Antibody replacements against ribosomal protein uS11

The target is small ribosomal subunit protein uS11 from Cereibacter sphaeroides: MARDKTRMKRKERKNIAAGVAHVNSSFNNTKILISDVQGNAISWSSAGTMGFKGSRKSTPYAAQMAAEDAAKKAQDHGMKTIEVEVQGPGSGRESALRALAAAGLNITSIRDVTPMAHNGCRPPKRRRV

The starting antibody Fv, numbered sequentially along each chain: VH: QVQLQESGPGLVKPSETLSLTCTVSGFSVSGNALHWVRQAPGKGLEWLGVIYSKDLAQYNTPFTSRLTISVDTSKNQFSLKLSSVTAADTAVYYCARTRHFVFDHWGQGTLVTVSS VL: EIVLTQSPDFQSVTPKEKVTITCRASQSVSKALHWYQQKPDQSPKLLIKHASTLQSGIPSRFSGSGSGTDFTLTINSLEAEDAATYYCQQNLNHPWTFGQGTKLEIK

A model of the two together, with the target as the first chain:
Amino acid sequence: MARDKTRMKRKERKNIAAGVAHVNSSFNNTKILISDVQGNAISWSSAGTMGFKGSRKSTPYAAQMAAEDAAKKAQDHGMKTIEVEVQGPGSGRESALRALAAAGLNITSIRDVTPMAHNGCRPPKRRRV
Amino acid sequence: QVQLQESGPGLVKPSETLSLTCTVSGFSVSGNALHWVRQAPGKGLEWLGVIYSKDLAQYNTPFTSRLTISVDTSKNQFSLKLSSVTAADTAVYYCARTRHFVFDHWGQGTLVTVSS
Amino acid sequence: EIVLTQSPDFQSVTPKEKVTITCRASQSVSKALHWYQQKPDQSPKLLIKHASTLQSGIPSRFSGSGSGTDFTLTINSLEAEDAATYYCQQNLNHPWTFGQGTKLEIK
């Protein structure tokens, strides 16, 4: 039987071709936020929202699933090209990076913004009155 | 001071493998998108590919069967191997980095001639 | 792949004249179109990013415009040092592609 187009409209699309993916791998979770170039959120996902629990939230597989989900959502808004900011150690961020590329997003540049060493371009806050 | 420098043989015989190394300083090959671009004599620029990590590289379509880009984090280098070369592969080869969506630094280029 | 076609291929120009170089994409690249200058025996140098944003350190006589498929690089008052080959480049999609180049010479 022909499945008629009973849905006349899909989700509203923002038609945003370029943006920034922020990949944050913490001890407890991997979070992926994709924004436009002005920083307005377009899509996000995490190991938690993908259903992983406890220590499995910090695994490479959980990171892959979160990145794939965030990428699909961003692509529904027309996204094709991203810069990637990666933060945190380990293979979870590598798996997220591979998943973003495998989803078909064009990665133009990568910045490792992990705060321990090279994100230290900002000195610690010091206040004196 | 960000620097990229290409090195390798200037002459390669047909059917052999062209092998180049890019040595970088002022930044780490880890956590950067690193590219190879070439320019045949008297012709325009041709993007060859990019590497994001040791396990993730992407190549221009005509080169997918012949080109390998790899990274050596211990030497802070990345490299190009192009197999089965012909005279059409004679070019100046550049290594380059992207930041903020654009090529912000290029090596000086190295001429590779494919000749018997 | 997205083909970028520049016009003209070559132009001989007089100092202080306005120069316009066009780049047409075979499909939309949005604003992911960048302009590079290359002088003889040198590596390319970024002039304009994102179609119209002037790179830091580039003289204000250079400007860019356009979006989608039609783009223009303008040199408002040409100087002798601007003799070079100019390339447009897109990176909306892989493979990244360059235009064939526009060579400017000074009369």

All structures and binding outcomes here are computed predictions, not measurements.

Step 1. Q: Heavy Asn32, in CDR-H1, only grazes target Ile110. Does heavy N32Y make this a better predicted binder? A: No, it is about the same, and the starting design remains the reference, the best so far. Tyrosine also just grazes target Ile110, so its ring seems to add little.

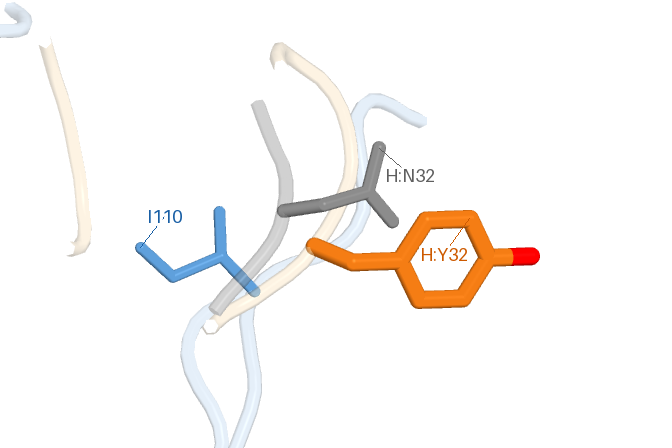
Heavy N32Y beside target Ile110, with the old side chain gray, the new one orange and the target blue. Each close-up shows one of several predicted models, with close polar atoms joined by dashes; the text counts only contacts that most of the models share.

Step 2. Q: Heavy Thr98, in CDR-H3, hydrogen-bonds to the backbone of target Thr108. Would you expect heavy T98S to destabilise the complex? A: Yes, it is predicted to be greatly destabilised. No reliable pose emerges. Serine keeps the hydroxyl, which suggests that threonine's methyl helps fill or organise this spot.

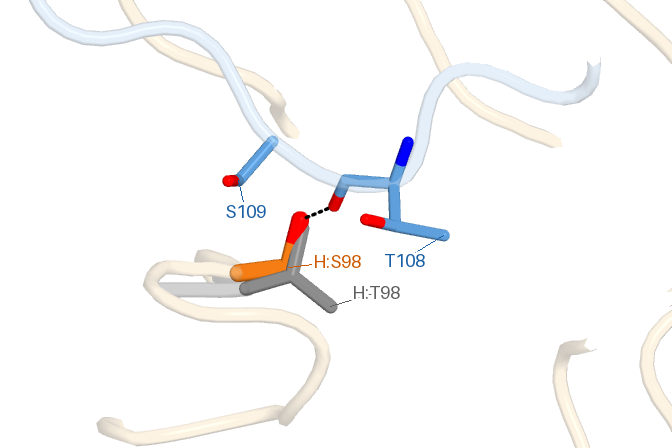
Heavy T98S with target Thr108 and Ser109.

Step 3. Q: In CDR-H2, heavy Tyr52 lies against target Ile107 and Ile110 and hydrogen-bonds to the former's backbone, while heavy Ser53 bonds to target Glu94. Light Lys31 has no lasting contact. Does heavy Y52I/S53T with light K31N help or harm predicted binding? A: It helps, and all three enter the reference. Heavy Ile52 meets both target isoleucines without the hydrogen bond, heavy Thr53 rests against target Glu94, and light Asn31 stays unengaged. A branched aliphatic side chain may suit this hydrophobic patch, though this step cannot apportion credit.

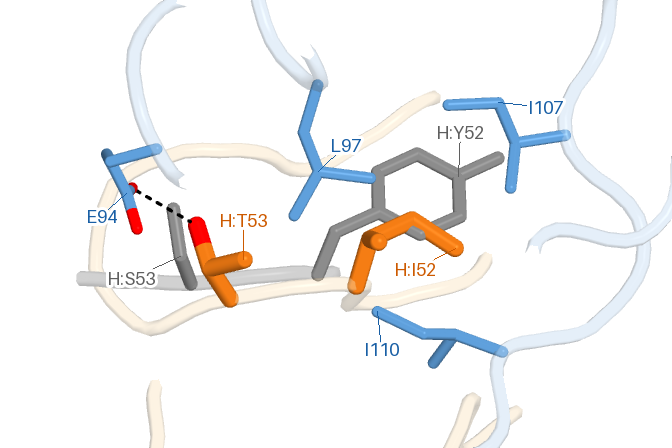
Heavy Y52I/S53T with target Glu94, Leu97, Ile107 and Ile110.

Step 4. Q: Heavy Thr98 bonds to the backbone of target Thr108 and touches target Ser109. Does the heavy T98N variant lose predicted affinity? A: No, it gains, and becomes the reference. Asparagine only brushes those residues, but heavy His35 and Gln58 gain hydrogen bonds to the backbones of target Thr108 and Leu105 respectively, and heavy Phe101 reaches target Ala18. The benefit probably comes through better-seated neighbours.

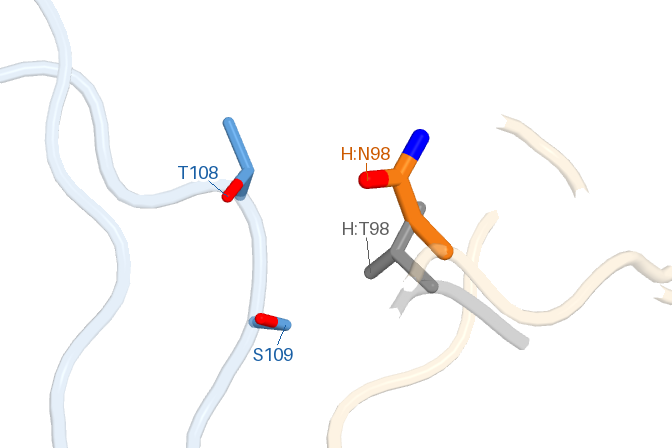
Heavy T98N with target Thr108 and Ser109.

Step 5. Q: Light Ala32 has no regular partner, light Leu92 touches target Ala17 and bonds through its backbone to target Thr81, and light His94 hydrogen-bonds to target Asn106. Does light A32F/L92N/H94Y outperform the reference in modelled binding? A: No, it badly underperforms. There is no dependable pose to inspect. Added aromatic bulk or the loss of those CDR-L3 side-chain contacts could be responsible.

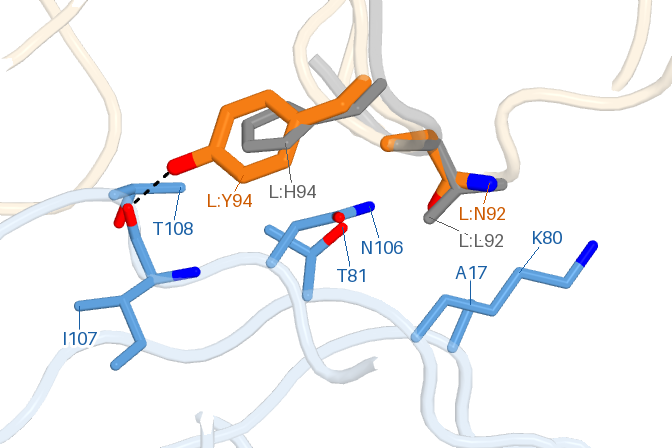
Light L92N/H94Y with target Ala17, Lys80, Thr81 and Asn106 to Thr108.

Step 6. Q: Heavy Ile52 sits against target Ile107 and Ile110, heavy Asn98 skims target Thr108 and Ser109, and heavy His100 hydrogen-bonds to target Glu83. Is predicted binding stronger or weaker with heavy I52Y/N98S/H100K? A: Much weaker. The complex has no trustworthy arrangement. Serine at heavy 98 is a suspect after step 2, but any of the three may contribute.

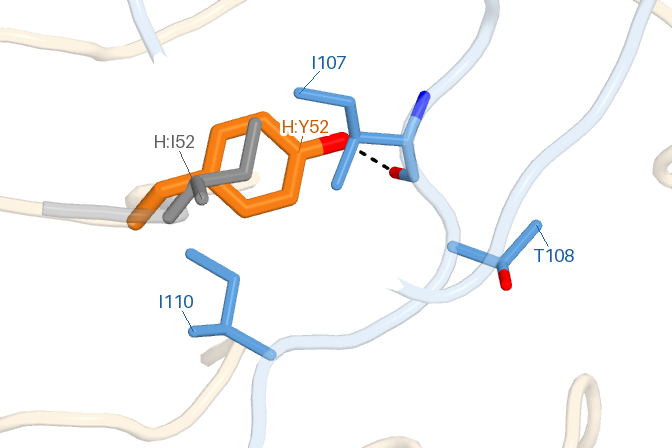
Heavy I52Y with target Ile107, Thr108 and Ile110.

Step 7. Q: Heavy His100, in CDR-H3, bonds to target Glu83 through both backbone and side chain. Does heavy H100R make a better predicted binder? A: No, it is little different, and the reference stands. Arginine keeps the backbone bond, forms a salt bridge with target Glu83 and bonds to the backbone of target Val37. The cost of desolvating and ordering a long charged side chain may offset these gains.

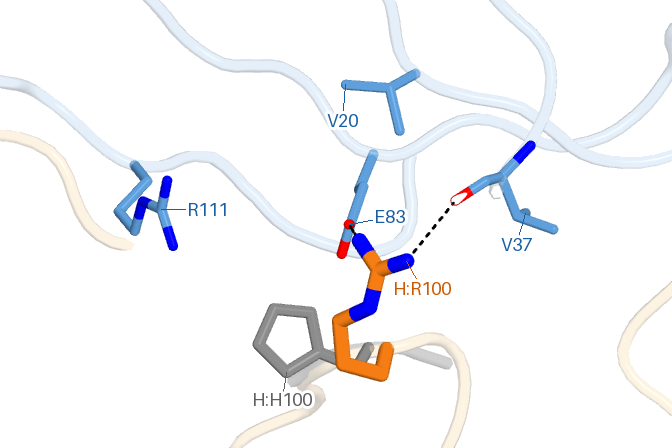
Heavy H100R with target Val20, Val37, Glu83 and Arg111.

Step 8. Q: Heavy Thr53 touches and hydrogen-bonds to Glu94 on a target helix. Would you expect heavy T53S to destabilise the complex? A: No, predicted stability stays about the same, and threonine is retained. Serine gives up the packing but keeps the hydrogen bond, so the methyl appears dispensable.

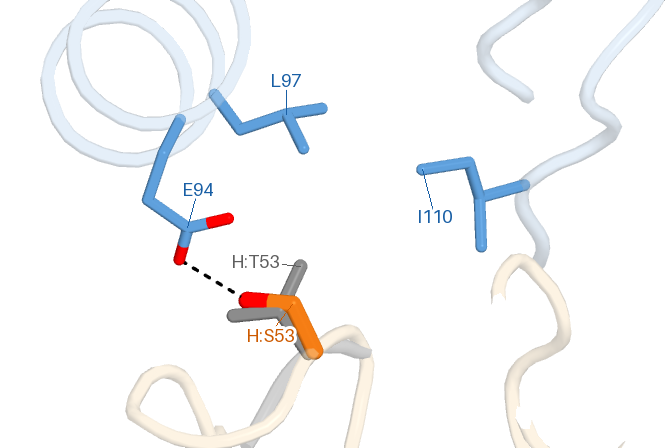
Heavy T53S with target Glu94, Leu97 and Ile110.

Step 9. Q: Light Asn91, in CDR-L3, bonds through its backbone to target Thr81. Does light N91T help or harm computed binding? A: Neither, really, so the reference is unchanged. Threonine hardly reaches target Thr81, but light Asn93 picks up contacts with target Lys80 and Asn106, which may compensate.

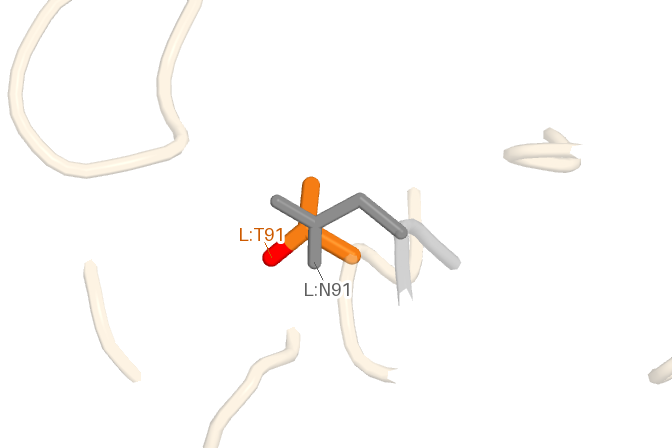
Light N91T, with no target residue near enough to draw.

Step 10. Q: Heavy Gly31 skims target Ile110 to Asp112, heavy His35 touches target Thr108 and bonds to its backbone, and heavy Ile52 covers target Ile107 and Ile110. Does heavy G31M/H35Y/I52E lose predicted affinity? A: Yes, a great deal. Its placement on the target is uncertain. Putting a charge on a hydrophobic patch is plausibly costly, and the two larger side chains may add crowding.

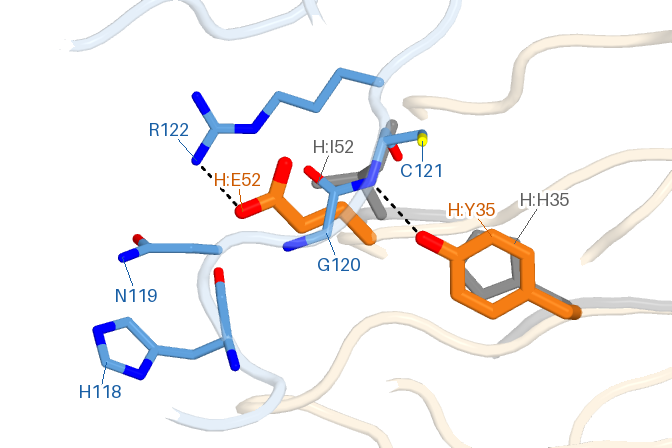
Heavy H35Y/I52E, with the old binder laid onto the new pose, beside target His118 to Arg122.

Step 11. Q: Heavy Ile52 nestles against target Ile107 and Ile110. Does heavy I52V outperform the reference in predicted binding? A: No, it slightly underperforms. Valine reaches both residues but, being a carbon smaller, probably fills the space less well.

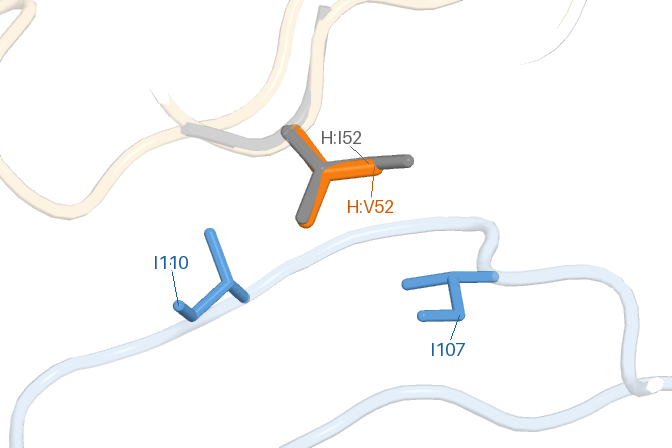
Heavy I52V with target Ile107 and Ile110.

Step 12. Q: Heavy I52Y returns the starting residue to the position facing that same pair of target isoleucines. Is modelled binding stronger or weaker? A: Far weaker, with no convincing pose. Tyrosine fits in the starting design, so its cost seems to depend on context, perhaps because the intervening replacements seat the interface differently.

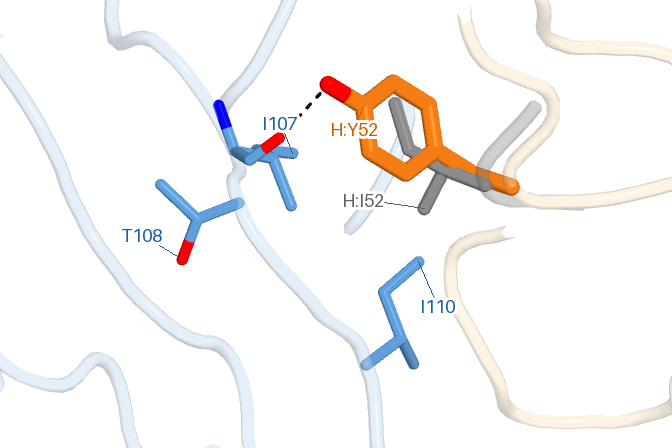
Heavy I52Y with target Ile107, Thr108 and Ile110.

Step 13. Q: Light Asn91 holds target Thr81 by a backbone hydrogen bond. Does light N91D make a better predicted binder? A: No, a worse one. That bond survives and light Ser30 gains one to target Asn15, but heavy Ile52 loses target Ile110 and heavy Thr53 loses target Glu94. Since neutral threonine is tolerated, the negative charge may be shifting how the antibody sits.

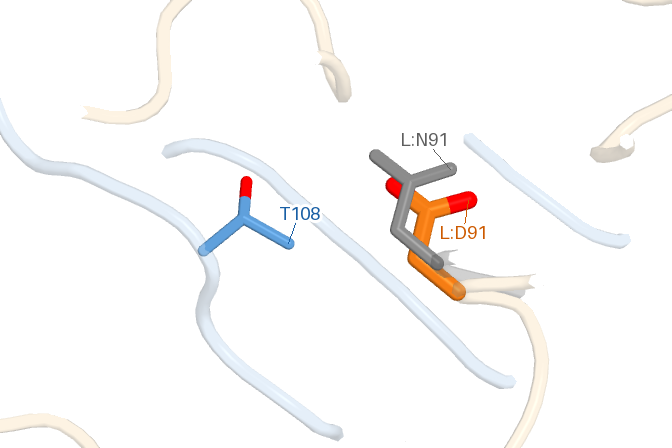
Light N91D with target Thr108.

Step 14. Q: Light Trp96, in CDR-L3, leans on target Thr108. Would you expect light W96F to destabilise the complex? A: No, it is predicted to be slightly stabilised, and the replacement joins the reference. Phenylalanine touches both target Asn106 and Thr108. Elsewhere, target Arg98 trades a bond with the backbone of heavy Asp55 for packing with heavy Leu56. The smaller ring may fit the target loop more snugly.

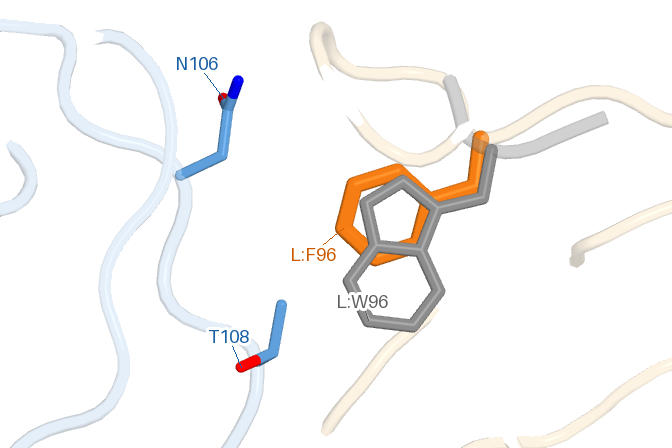
Light W96F with target Asn106 and Thr108.

Step 15. Q: Heavy Val50, in CDR-H2, makes only glancing contact with target Ile107 and Thr108. Does heavy V50Y help or harm predicted binding? A: It harms it severely. No credible pose is found. Despite valine's sparse contact, there is probably no room for an aromatic ring.

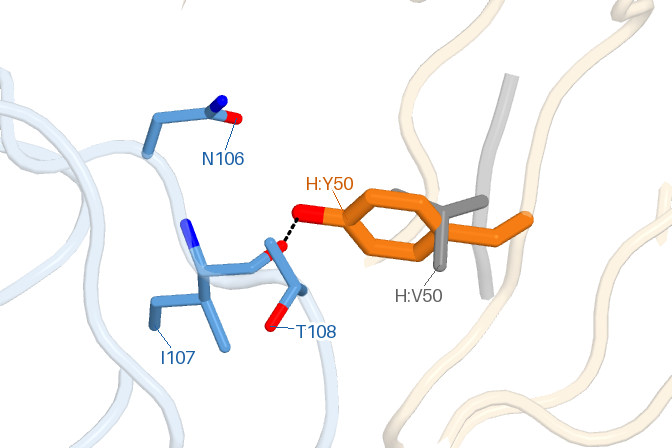
Heavy V50Y with target Asn106, Ile107 and Thr108.

Step 16. Q: Heavy Asn32 grazes target Ile110, heavy Ile52 contacts target Ile107 and Ile110, and the backbone of light Asn91 bonds to target Thr81. Does heavy N32A/I52Y with light N91Y lose predicted affinity? A: Yes, it does. Those contacts persist, and heavy Tyr52 bonds to the backbone of target Ile107. However, heavy His35 loses its packing with target Thr108, and heavy Leu56 loses target Arg98 and Ala101. The ring at heavy 52 may be accommodated at its neighbours' expense, though its effect is not isolated here.

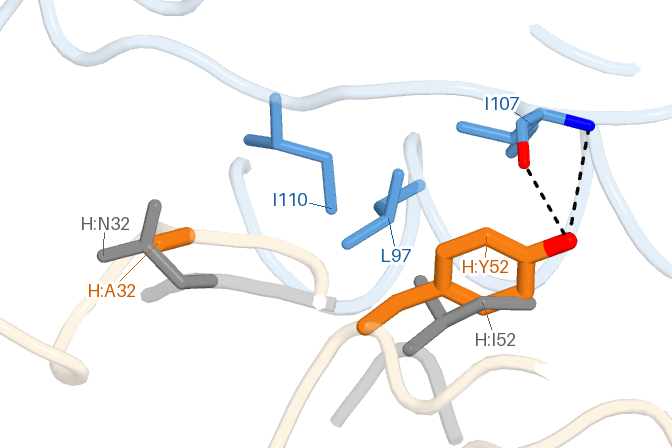
Heavy N32A/I52Y with target Leu97, Ile107 and Ile110.

Step 17. Q: Heavy Leu56 lies along target Leu97, Arg98 and Ala101, while heavy His100 and light His94 hydrogen-bond to target Glu83 and Asn106 respectively. Is predicted binding stronger or weaker with heavy L56F/H100K and light H94F? A: Much weaker. Heavy Phe56 misses target Leu97, both histidines' side-chain bonds vanish, and heavy Gln58 releases the backbone of target Leu105 and Ile107. Lost hydrogen bonds and a poorer fit to the helix likely add up.

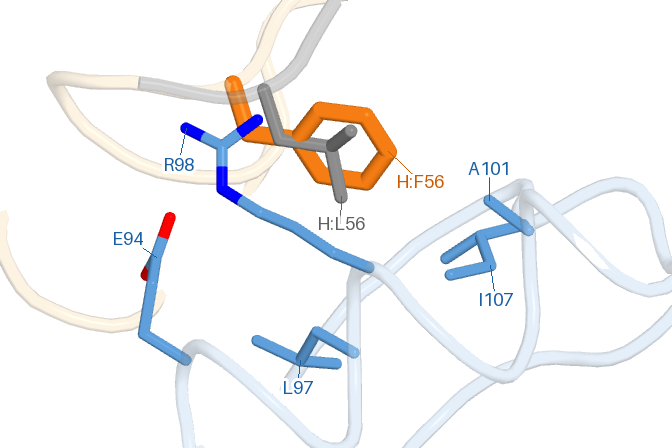
Heavy L56F with target Glu94, Leu97, Arg98, Ala101 and Ile107.

Step 18. Q: Heavy Asn98 now rests on target Thr108, while heavy Lys54 and light Ala32 lack consistent contacts. Does heavy K54E/N98T with light A32S outperform the reference in computed binding? A: No, it falls far short. Heavy Glu54 stays unengaged and light Ser32 brushes target Ala18. Heavy Thr98 bonds to the backbone of target Thr108, while heavy His35 loses its hold there. This mirrors step 4 and suggests the two compete, although the charge reversal may also matter.

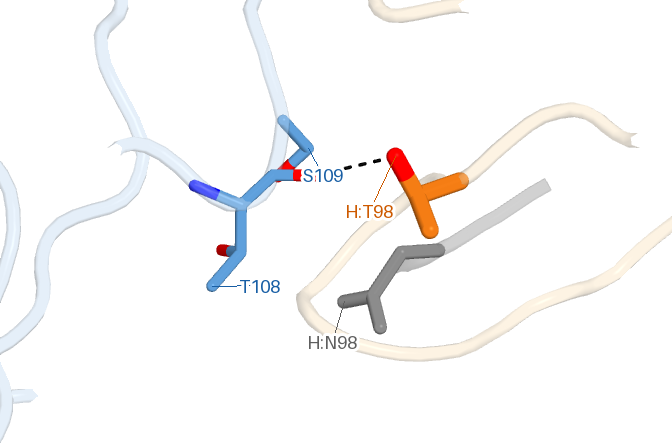
Heavy N98T with target Thr108 and Ser109.

Step 19. Q: Heavy Gly31 and Asn32 skim the target around Ile110, and heavy Arg99 sits near the like-charged target Arg111. Does heavy G31F/N32F/R99K make a better predicted binder? A: No, a worse one. Both rings meet target Val129, heavy Phe31 also meets target Arg93, and heavy Lys99 lies near target Arg126. Heavy Ile52 loses target Ile110, and heavy Leu56 loses target Leu97 and Arg98. Contacts at the rim seem to come at the expense of central packing.

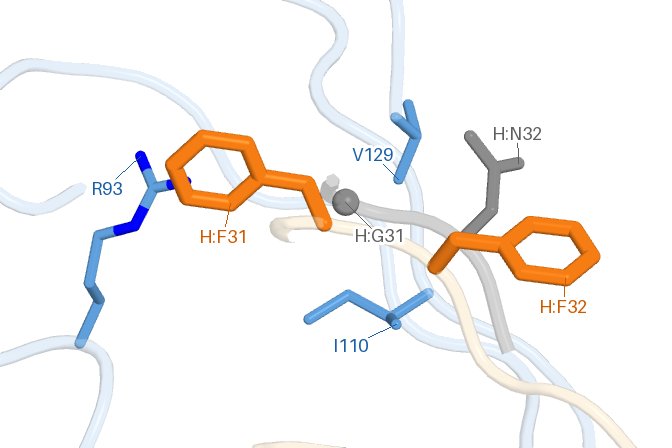
Heavy G31F/N32F with target Arg93, Ile110 and Val129.

The overall best is the reference from step 14, carrying heavy Y52I/S53T/T98N and light K31N/W96F. It has a confidently modelled interface and is predicted to bind far better than the start.

Its sequence: VH: QVQLQESGPGLVKPSETLSLTCTVSGFSVSGNALHWVRQAPGKGLEWLGVIITKDLAQYNTPFTSRLTISVDTSKNQFSLKLSSVTAADTAVYYCARNRHFVFDHWGQGTLVTVSS VL: EIVLTQSPDFQSVTPKEKVTITCRASQSVSNALHWYQQKPDQSPKLLIKHASTLQSGIPSRFSGSGSGTDFTLTINSLEAEDAATYYCQQNLNHPFTFGQGTKLEIK

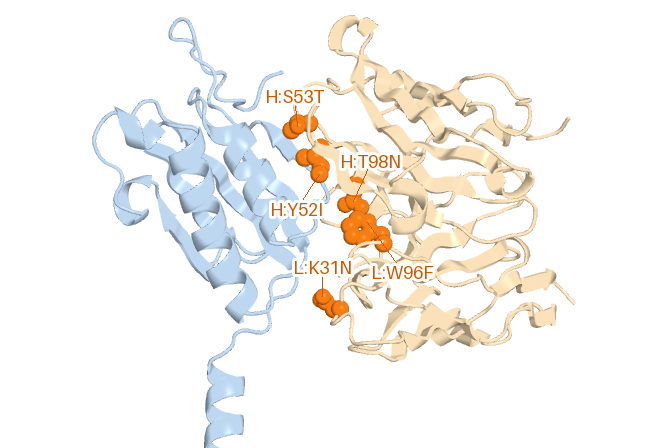
The whole final complex, with the target pale blue, the binder pale orange and side chains that differ from the start as orange spheres.

What does this target want from a binder? The predictions favor compact hydrophobic side chains, supported by hydrogen bonds, along target Leu105 to Ile110. At heavy 52, isoleucine does best, with valine slightly behind. At heavy 98, asparagine beats threonine, apparently by letting heavy His35 and Gln58 bond to the target backbone. Phenylalanine has a slight edge over tryptophan at light 96, while light His94 supplies a hydrogen bond to target Asn106.

On the target helix, the favored design keeps aliphatic heavy Leu56 and a small hydroxyl side chain at heavy 53 for target Glu94. On the strands, aromatic heavy Phe101 covers target Thr81 to Glu83, histidine or arginine at heavy 100 bonds to target Glu83, and the backbone of light 91 and 92 holds target Thr81.

The predictions argue against tyrosine at heavy 50, restoring tyrosine at heavy 52, serine at heavy 98 and aspartate at light 91. Combinations that add aromatic bulk also fare poorly, even when they create new contacts at the rim.